The target is a YhgA-like transposase from Gammaproteobacteria, possibly just one domain of it, and the binder is a 92-residue minibinder. Every structure and outcome here is a model's prediction, and none has been measured.

Target sequence: MAAALFRLEHNRDEQDMLQVLGHLVDWLKAPEQTGLRRSFVVWIRRVMLPHRAPGPLPEFNDLQDLHEVHDMLAEHIKKWPERWEEKGRQEGRQEAEAHALESKRNAVRKLIALTEMDDQTIAEIEELPIEEVARIRAETQH

Starting design: SEEEEERRREKIFLLDLSFAIFLLKLVKIVKNSGSPEQKRKIKEELKKMAEPEGMRKLIQIFADKYGLPPSEYDELVPPFQEFLKFLLEELQ

In silico complex, binder last:
Amino acid sequence: MAAALFRLEHNRDEQDMLQVLGHLVDWLKAPEQTGLRRSFVVWIRRVMLPHRAPGPLPEFNDLQDLHEVHDMLAEHIKKWPERWEEKGRQEGRQEAEAHALESKRNAVRKLIALTEMDDQTIAEIEELPIEEVARIRAETQH
Amino acid sequence: SEEEEERRREKIFLLDLSFAIFLLKLVKIVKNSGSPEQKRKIKEELKKMAEPEGMRKLIQIFADKYGLPPSEYDELVPPFQEFLKFLLEELQ
Repeated sequence: MAAALFRLEHNRDEQDMLQVLGHLVDWLKAPEQTGLRRSFVVWIRRVMLPHRAPGPLPEFNDLQDLHEVHDMLAEHIKKWPERWEEKGRQEGRQEAEAHALESKRNAVRKLIALTEMDDQTIAEIEELPIEEVARIRAETQH
Repeated sequence: SEEEEERRREKIFLLDLSFAIFLLKLVKIVKNSGSPEQKRKIKEELKKMAEPEGMRKLIQIFADKYGLPPSEYDELVPPFQEFLKFLLEELQ
């Protein structure tokens, strides 16, 4: 039961991350971002995929490789919900959403405590309304 | 077991991706839209992460979402610091 609820929470977070990643990939297409694009592809190829995915991985060297990596990640993550939908269907979706929201609020509290970033930046990072970040800041600072 | 190993890999995969997204969002704000003050603050936070303990503290925020202990994410510090070096070069 706890394991099934945990996986439902991560499936939702994964869908949100894929959407954000897609927007970042689109931004990285611009010629001005060639250095960042190459660095991100290198990091994905050398660090993330070899240590986290089973089996041999192809080498990637250009913009098409970044779109292929994004498509591969999206395909991989979509299969996680399919594997868990059958097992976790009895779990309440509302309970999973409440836990995910609380997790975001905890991350905001830690970012407020550990960094000098403003509410707008934190709101973009955690994808919460800026008013909610401001409310959390008031709670943690009096 | 094989199932436990798969779950661990999934958690670490999610941590890697979420933290990489976090860093890219910061760089995007600096490059695209931030006010001079916002850019300055973000650059200062990125530079704090150049120290291993600074990087570890921020990775921990995201690792806590997945219940990952230090033994699972301490080894991520060097690769993310290498990535950070490239990001800082792009910001100047």

The binder's first helix lays a largely nonpolar face against target Met17, Leu21, Leu24, Trp43 and Met48, and also reaches target Met117 and Ile125. Its second and third helices meet the target between Ala107 and Thr121, while its fourth runs along target Gly35 to Val47. Each change is made to the binder, and each trial is compared with the running best, initially this design.

Trial 1. What does Glu45Asp do in helix 2?

Prediction: Affinity is essentially unchanged, and the starting design stays. Glutamate touches target Thr115 and hydrogen-bonds to the backbone of target Glu116. The shorter aspartate keeps both contacts and adds a backbone bond to target Met117, so either acid seems to suit this loop.

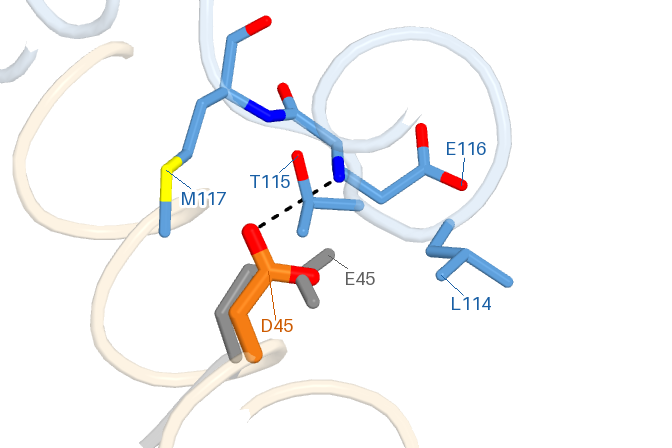
Glu45Asp beside target Thr115, Glu116 and Met117, with the old side chain gray, the new one orange and target residues blue. Only one of the repeated predictions is pictured each time, with dashes for its possible hydrogen bonds; some don't hold up in repeat predictions, and the text doesn't count them.

Trial 2. How do Asp16Lys in helix 1 and Leu76Glu in helix 4 fare?

Prediction: Affinity is far lower, and the model cannot place the binder reliably. Asp16 lies against target Trp43 and Met48 and forms a salt bridge with target Arg52, which Leu76 only grazes. Lysine could turn that attraction into repulsion, though either change may be responsible.

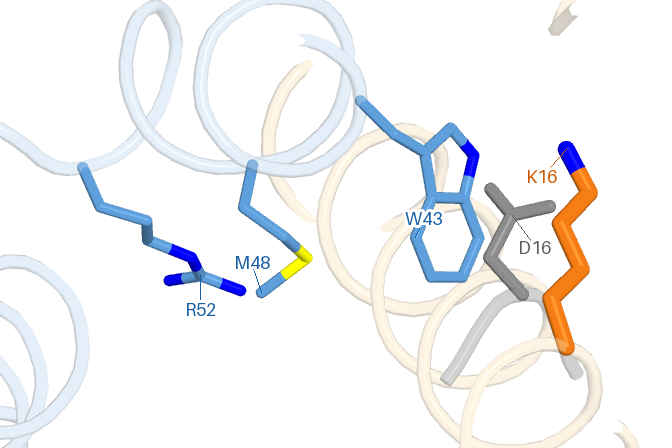
Asp16Lys with target Trp43, Met48 and Arg52.

Trial 3. What follows from Ile61Phe and Lys65His in helix 3?

Prediction: The pair gives lower predicted affinity. Ile61 nestles among target Ala107, Lys110, Leu111 and Leu114, but the binder now shifts and Phe61 meets target Arg7 instead. His65 loses the lysine's faint contacts with target His10 and Ser103. The ring may be too bulky for the isoleucine's site.

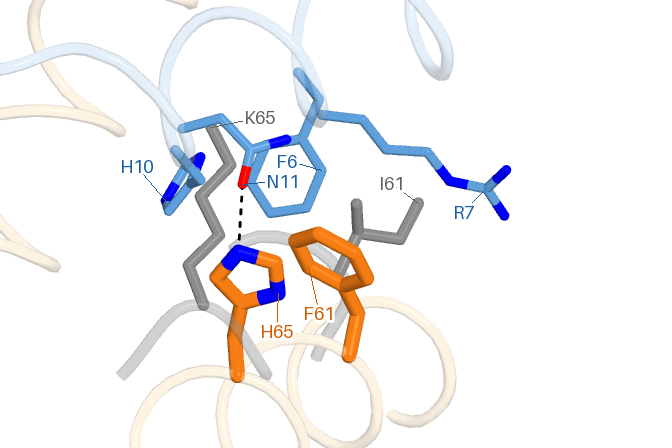
Ile61Phe and Lys65His near target Phe6, Arg7 and His10, with the old binder laid onto the new pose.

Trial 4. What happens with Glu10Leu and Phe13Glu in helix 1?

Prediction: Affinity is lower. Leu10 keeps target Trp80 and adds Trp84. Glu13, however, retains only His76 from the phenylalanine's broad patch of target Met48, Arg52, Leu73, His76 and Trp80. Putting a charge in place of that ring is the likelier cost.

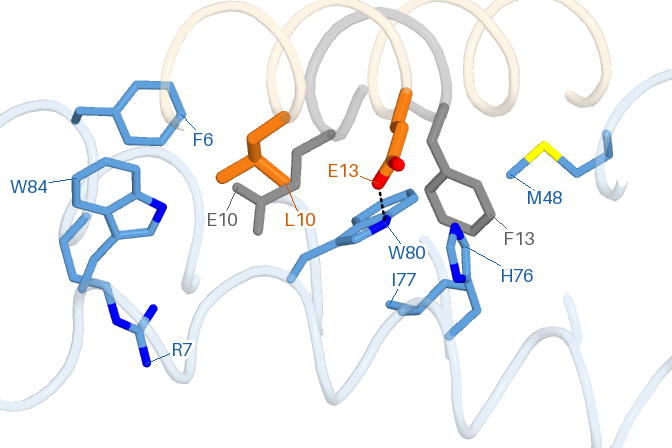
Glu10Leu and Phe13Glu with target Met48, His76, Trp80 and Trp84.

Trial 5. How does Leu26Phe do in helix 1?

Prediction: This change lowers predicted affinity. Both side chains rest on target Met117 and Ile125, but binder Lys25 loses its hydrogen bond to the backbone of target Glu124. The larger ring may disturb its neighbours without finding new partners itself.

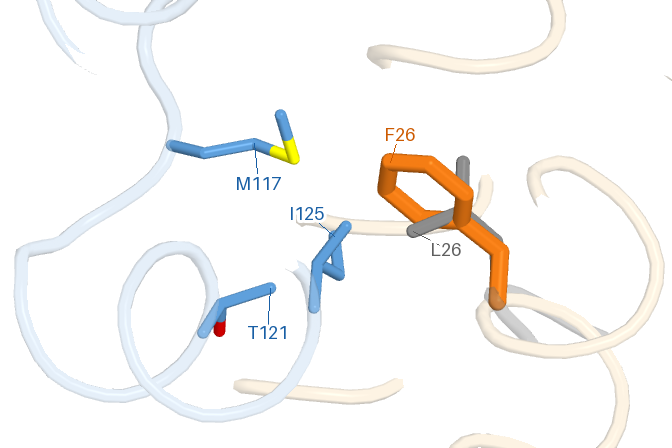
Leu26Phe with target Met117, Thr121 and Ile125.

Trial 6. What about Leu14Ser in helix 1 with Glu90Arg in helix 4?

Prediction: Affinity falls sharply, and no dependable binding arrangement emerges. Leu14 covers target Glu14, Met17 and Trp80, while Glu90 lies against target Gly35 and Leu36. Serine offers little nonpolar surface and arginine reverses a charge, so both could contribute.

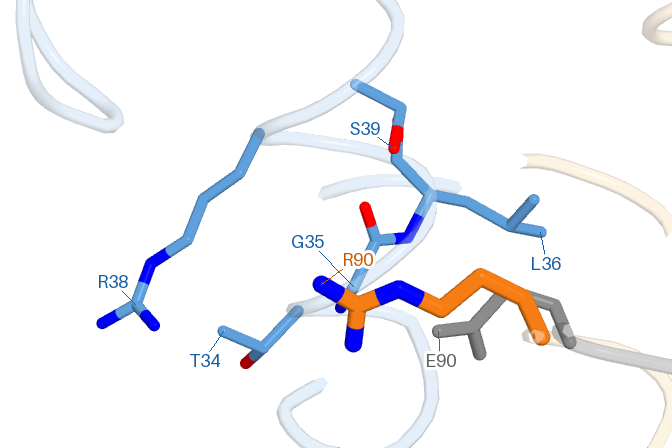
Glu90Arg near target Gly35, Leu36 and Ser39, with the variant laid onto the earlier design's pose.

Trial 7. What is the effect of Lys28Val in helix 1?

Prediction: Much lower affinity is expected, with the binder's placement uncertain. The lysine's long chain lies against target Trp27. Valine is short, uncharged and less suited to a helix, any of which might explain the loss.

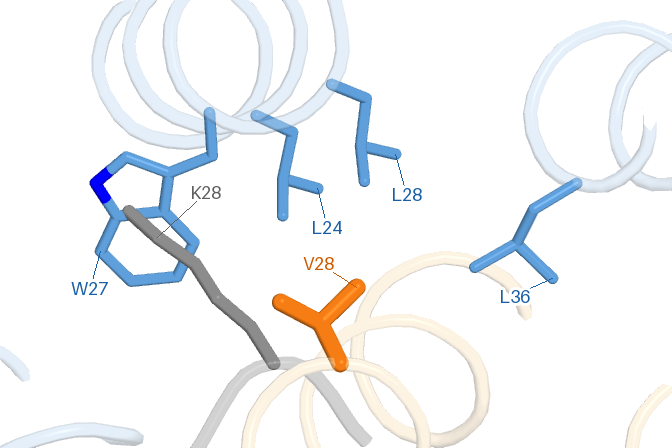
Lys28Val with target Leu24, Trp27 and Leu36.

Trial 8. How do Ile61Asp in helix 3 and Phe80Leu in helix 4 turn out?

Prediction: Again predicted affinity is far lower, and the model finds no convincing complex. Aspartate brings a charge to the isoleucine's site by target Ala107 and Leu111, and leucine removes a ring that rests on target Trp43. Their effects cannot be separated.

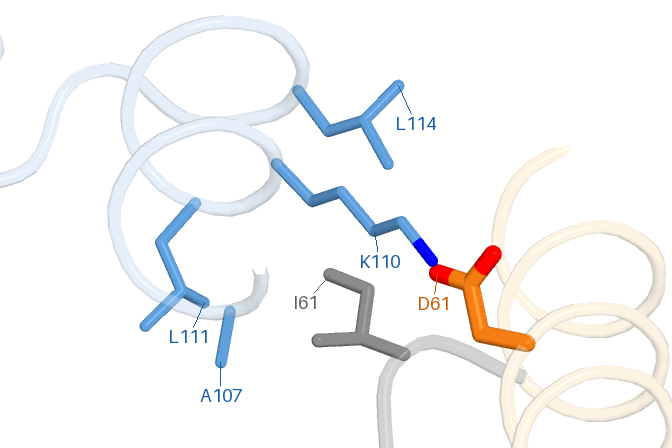
Ile61Asp among target Ala107, Lys110, Leu111 and Leu114, with the variant laid onto the earlier design's pose.

Trial 9. What comes of Ile12Ser and Lys28Arg in helix 1?

Prediction: Together they lower affinity. Arg28 preserves the lysine's contact with target Trp27, whereas Ser12 hardly reaches target Arg52, against which isoleucine packs. Binder Ile21 also loses target Met17. The contacts point toward the serine, without proving it.

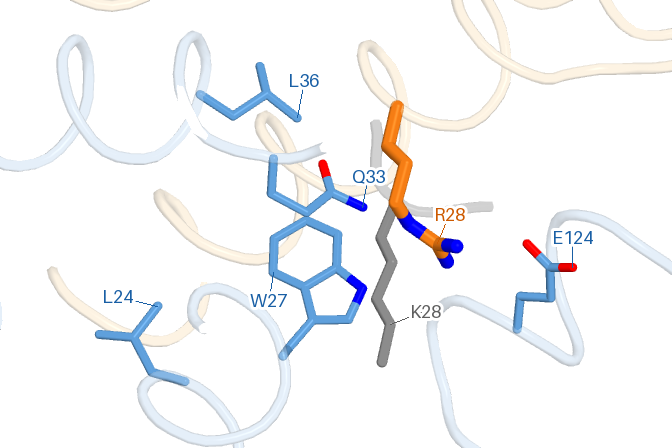
Lys28Arg with target Leu24, Trp27 and Gln33.

Trial 10. What does Glu10Phe do in helix 1?

Prediction: Affinity is higher, and this becomes the running best. Glutamate touches only target Trp80, while phenylalanine also reaches target Glu14 and His76. A ring probably suits these aromatic neighbours better than an acid does. The gain comes even though binder Asp16 loses its salt bridge with target Arg52.

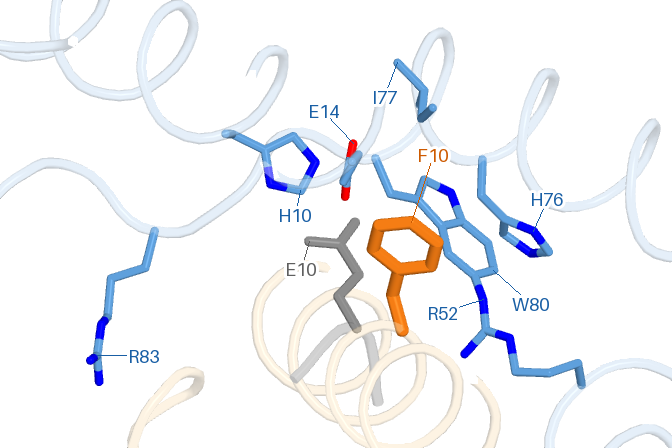
Glu10Phe with target Glu14, His76 and Trp80.

Trial 11. How do Gly54Leu in helix 3 and Phe86Asn in helix 4 fare?

Prediction: The pair raises predicted affinity, and both changes are carried forward. Glycine has no lasting contact, but leucine reaches target Leu114 and may also steady its own helix. Position 86 only brushes target Ser39, before and after. The new leucine pairing is a plausible cause, though it is not tested alone.

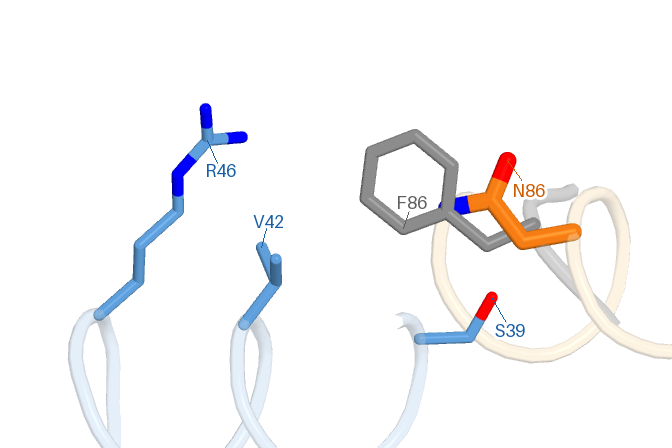
Phe86Asn with target Ser39, Val42 and Arg46.

Trial 12. What happens with Lys28Arg in helix 1 and Gln38Arg in helix 2?

Prediction: Higher affinity is expected, so both join the running best. Arg28 touches target Leu24 as well as Trp27. Where glutamine only skims target Thr121, Arg38 hydrogen-bonds to it, lies against target Gln120 and forms a salt bridge with target Glu124. A long, positive side chain appears to suit that acidic spot. Lys28Arg also features in the unfavorable pair of trial 9, so its own worth is unresolved.

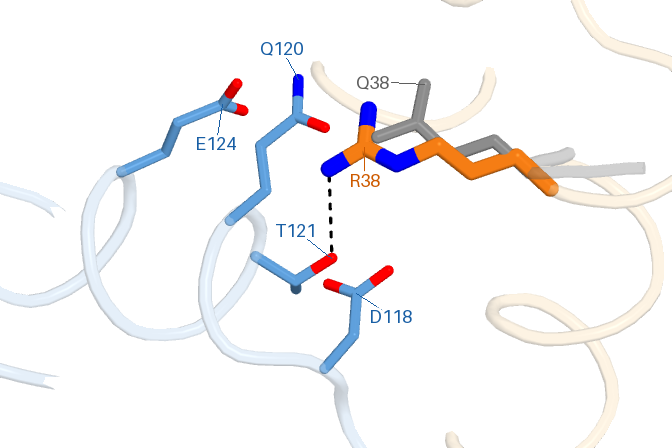
Gln38Arg with target Gln120, Thr121 and Glu124.

Trial 13. What about Phe13Tyr and Lys31Tyr in helix 1?

Prediction: Affinity drops below the running best. Tyr13 keeps target Met48 and Arg52 but trades Met72 for Ile77. Tyr31 stays on target Trp27 and Leu36 but lacks the lysine's hydrogen bond to target Gln33. That lost bond, or a hydroxyl in a largely nonpolar site at position 13, could be the cost.

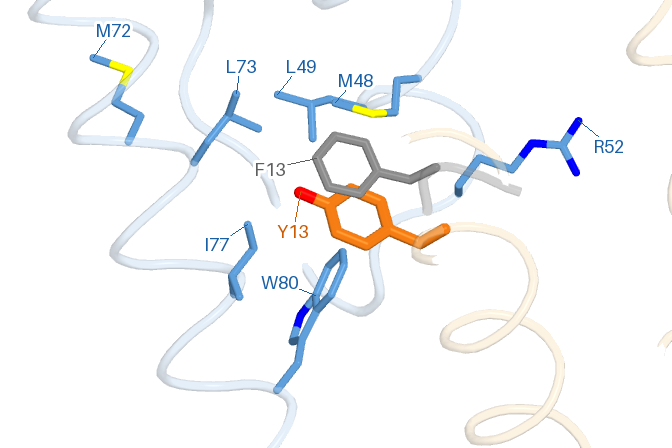
Phe13Tyr with target Met48, Arg52, Met72 and Ile77.

Trial 14. How do Leu17Tyr in helix 1 and Tyr66Arg in helix 3 turn out?

Prediction: This variant has lower predicted affinity. Tyr17 meets the same target residues as leucine: Met17, Leu21, Met48 and Val69. Arg66 exchanges a glancing contact with target Met17 for a salt bridge with target Asp13. The contacts do not explain the drop, though tyrosine may fit the nonpolar pocket poorly.

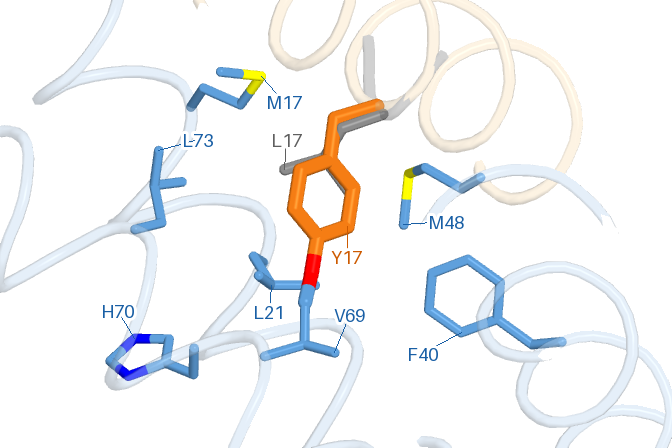
Leu17Tyr with target Met17, Leu21, Met48 and Val69.

Trial 15. What follows from Arg7Leu and Lys25Ala in helix 1?

Prediction: Affinity is lower. Leu7 finds target Phe6 and Trp80, where arginine has no stable partner. Alanine, though, gives up the lysine's packing on target Val20 and Ile125, its hydrogen bond to the Ile125 backbone and its salt bridge with target Glu127. Those losses probably outweigh the new packing.

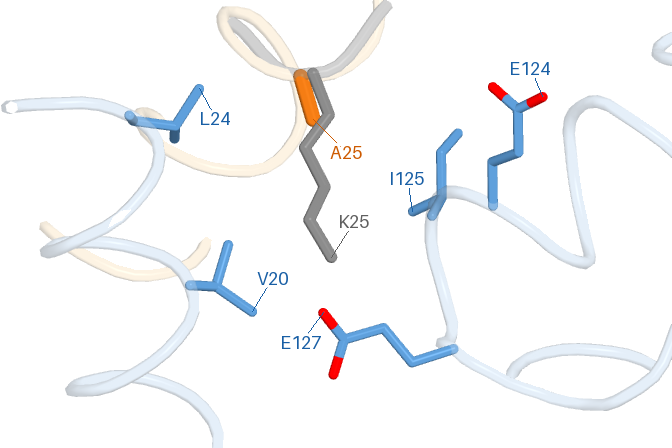
Lys25Ala with target Val20, Ile125 and Glu127.

Trial 16. What comes of Lys48Phe in helix 2 and Phe83Val in helix 4?

Prediction: A much lower affinity results. Phe48 loses the lysine's salt bridge with target Glu116 and finds no replacement. The small Val83 keeps target Trp43 but no longer reaches target Phe40. Either loss could matter.

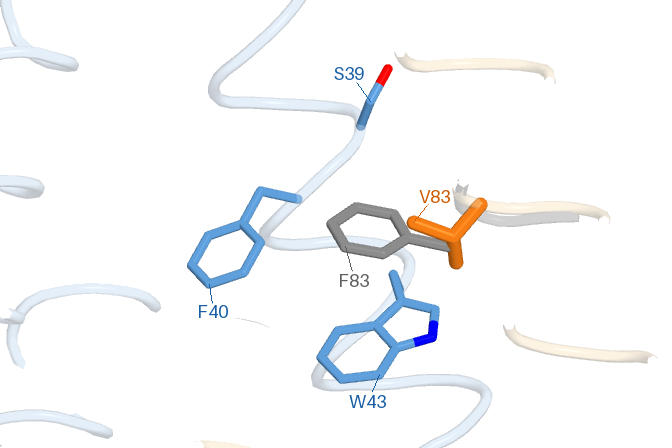
Phe83Val with target Ser39, Phe40 and Trp43.

Trial 17. What does Glu6His do in helix 1?

Prediction: It lowers predicted affinity greatly. Glutamate has no persistent contact, while histidine hydrogen-bonds to target Trp84 and the backbone of target Pro54. Meanwhile binder Phe10, Phe13 and Leu14 lose target His76, Met72 and Glu14, respectively. The new bonds may draw this end of the helix away from better packing.

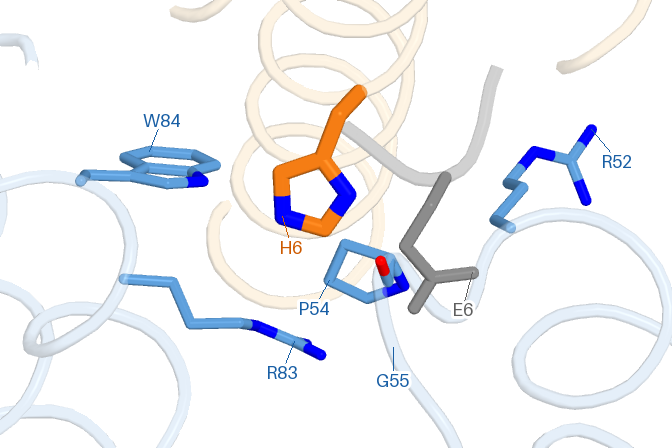
Glu6His with target Arg52, Pro54 and Trp84.

Trial 18. How do Glu6Asp in helix 1 and Pro79His in helix 4 fare?

Prediction: Affinity stays about level, and the running best is kept. Aspartate, like glutamate, remains clear of the target, and histidine rests on target Val47 as proline does.

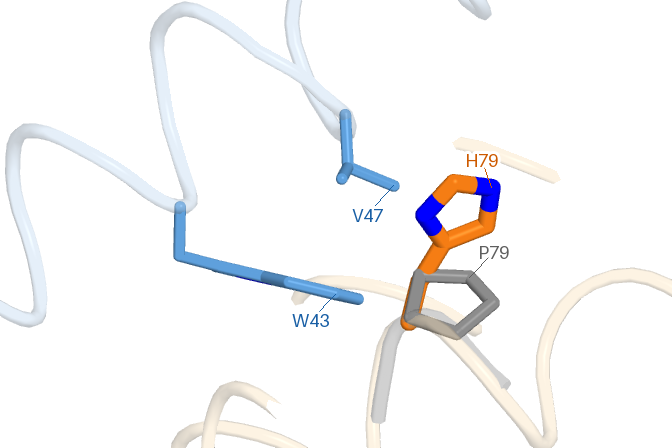
Pro79His with target Trp43 and Val47.

Trial 19. What is the effect of Leu14Gly in helix 1?

Prediction: Lower affinity is expected. Leucine packs against target Glu14 and Met17, whereas glycine scarcely meets Met17 and may loosen the helix. As with the serine in trial 6, the missing nonpolar bulk is a likely cause.

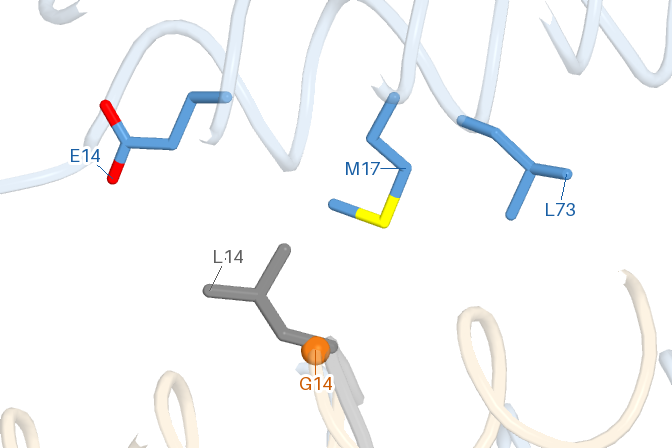
Leu14Gly with target Glu14, Met17 and Leu73.

The best design overall comes from trial 12 and carries Glu10Phe, Lys28Arg, Gln38Arg, Gly54Leu and Phe86Asn. Its predicted affinity is far higher than the starting design's, and its interface is modelled with confidence.

Final design: SEEEEERRRFKIFLLDLSFAIFLLKLVRIVKNSGSPERKRKIKEELKKMAEPELMRKLIQIFADKYGLPPSEYDELVPPFQEFLKNLLEELQ

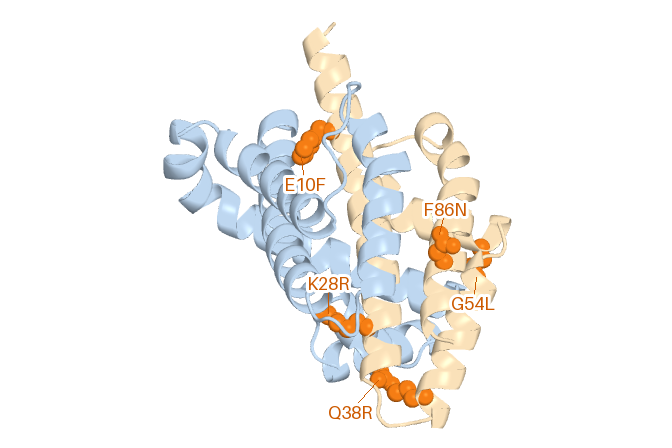
The whole final complex, with the target pale blue, the binder pale orange and the side chains that differ from the start as orange spheres.

Against this target, the predictions favor a nonpolar face on binder helix 1: phenylalanine at 10 by target His76, leucine at 14 by target Met17, and leucine over phenylalanine at 26. Evidence from paired changes also supports keeping binder Phe13 and Leu17 by target Met48, Leu54 and Ile61 by target Leu114 and Leu111, and Phe80 and Phe83 by target Trp43.

Around that core, the favored designs have long, positive side chains. Binder Lys25, Arg38 and Lys48 pair with target Glu127, Glu124 and Glu116, and lysine or arginine at 28 covers target Trp27. Acids are retained at binder positions 6, 16 and 45.

The predictions argue against shrinking the packed side chains, placing charges in nonpolar sites, or forcing rings where leucine or isoleucine already fits. They also warn against adding contacts at the edge, as binder His6 does, at the expense of packing already in place.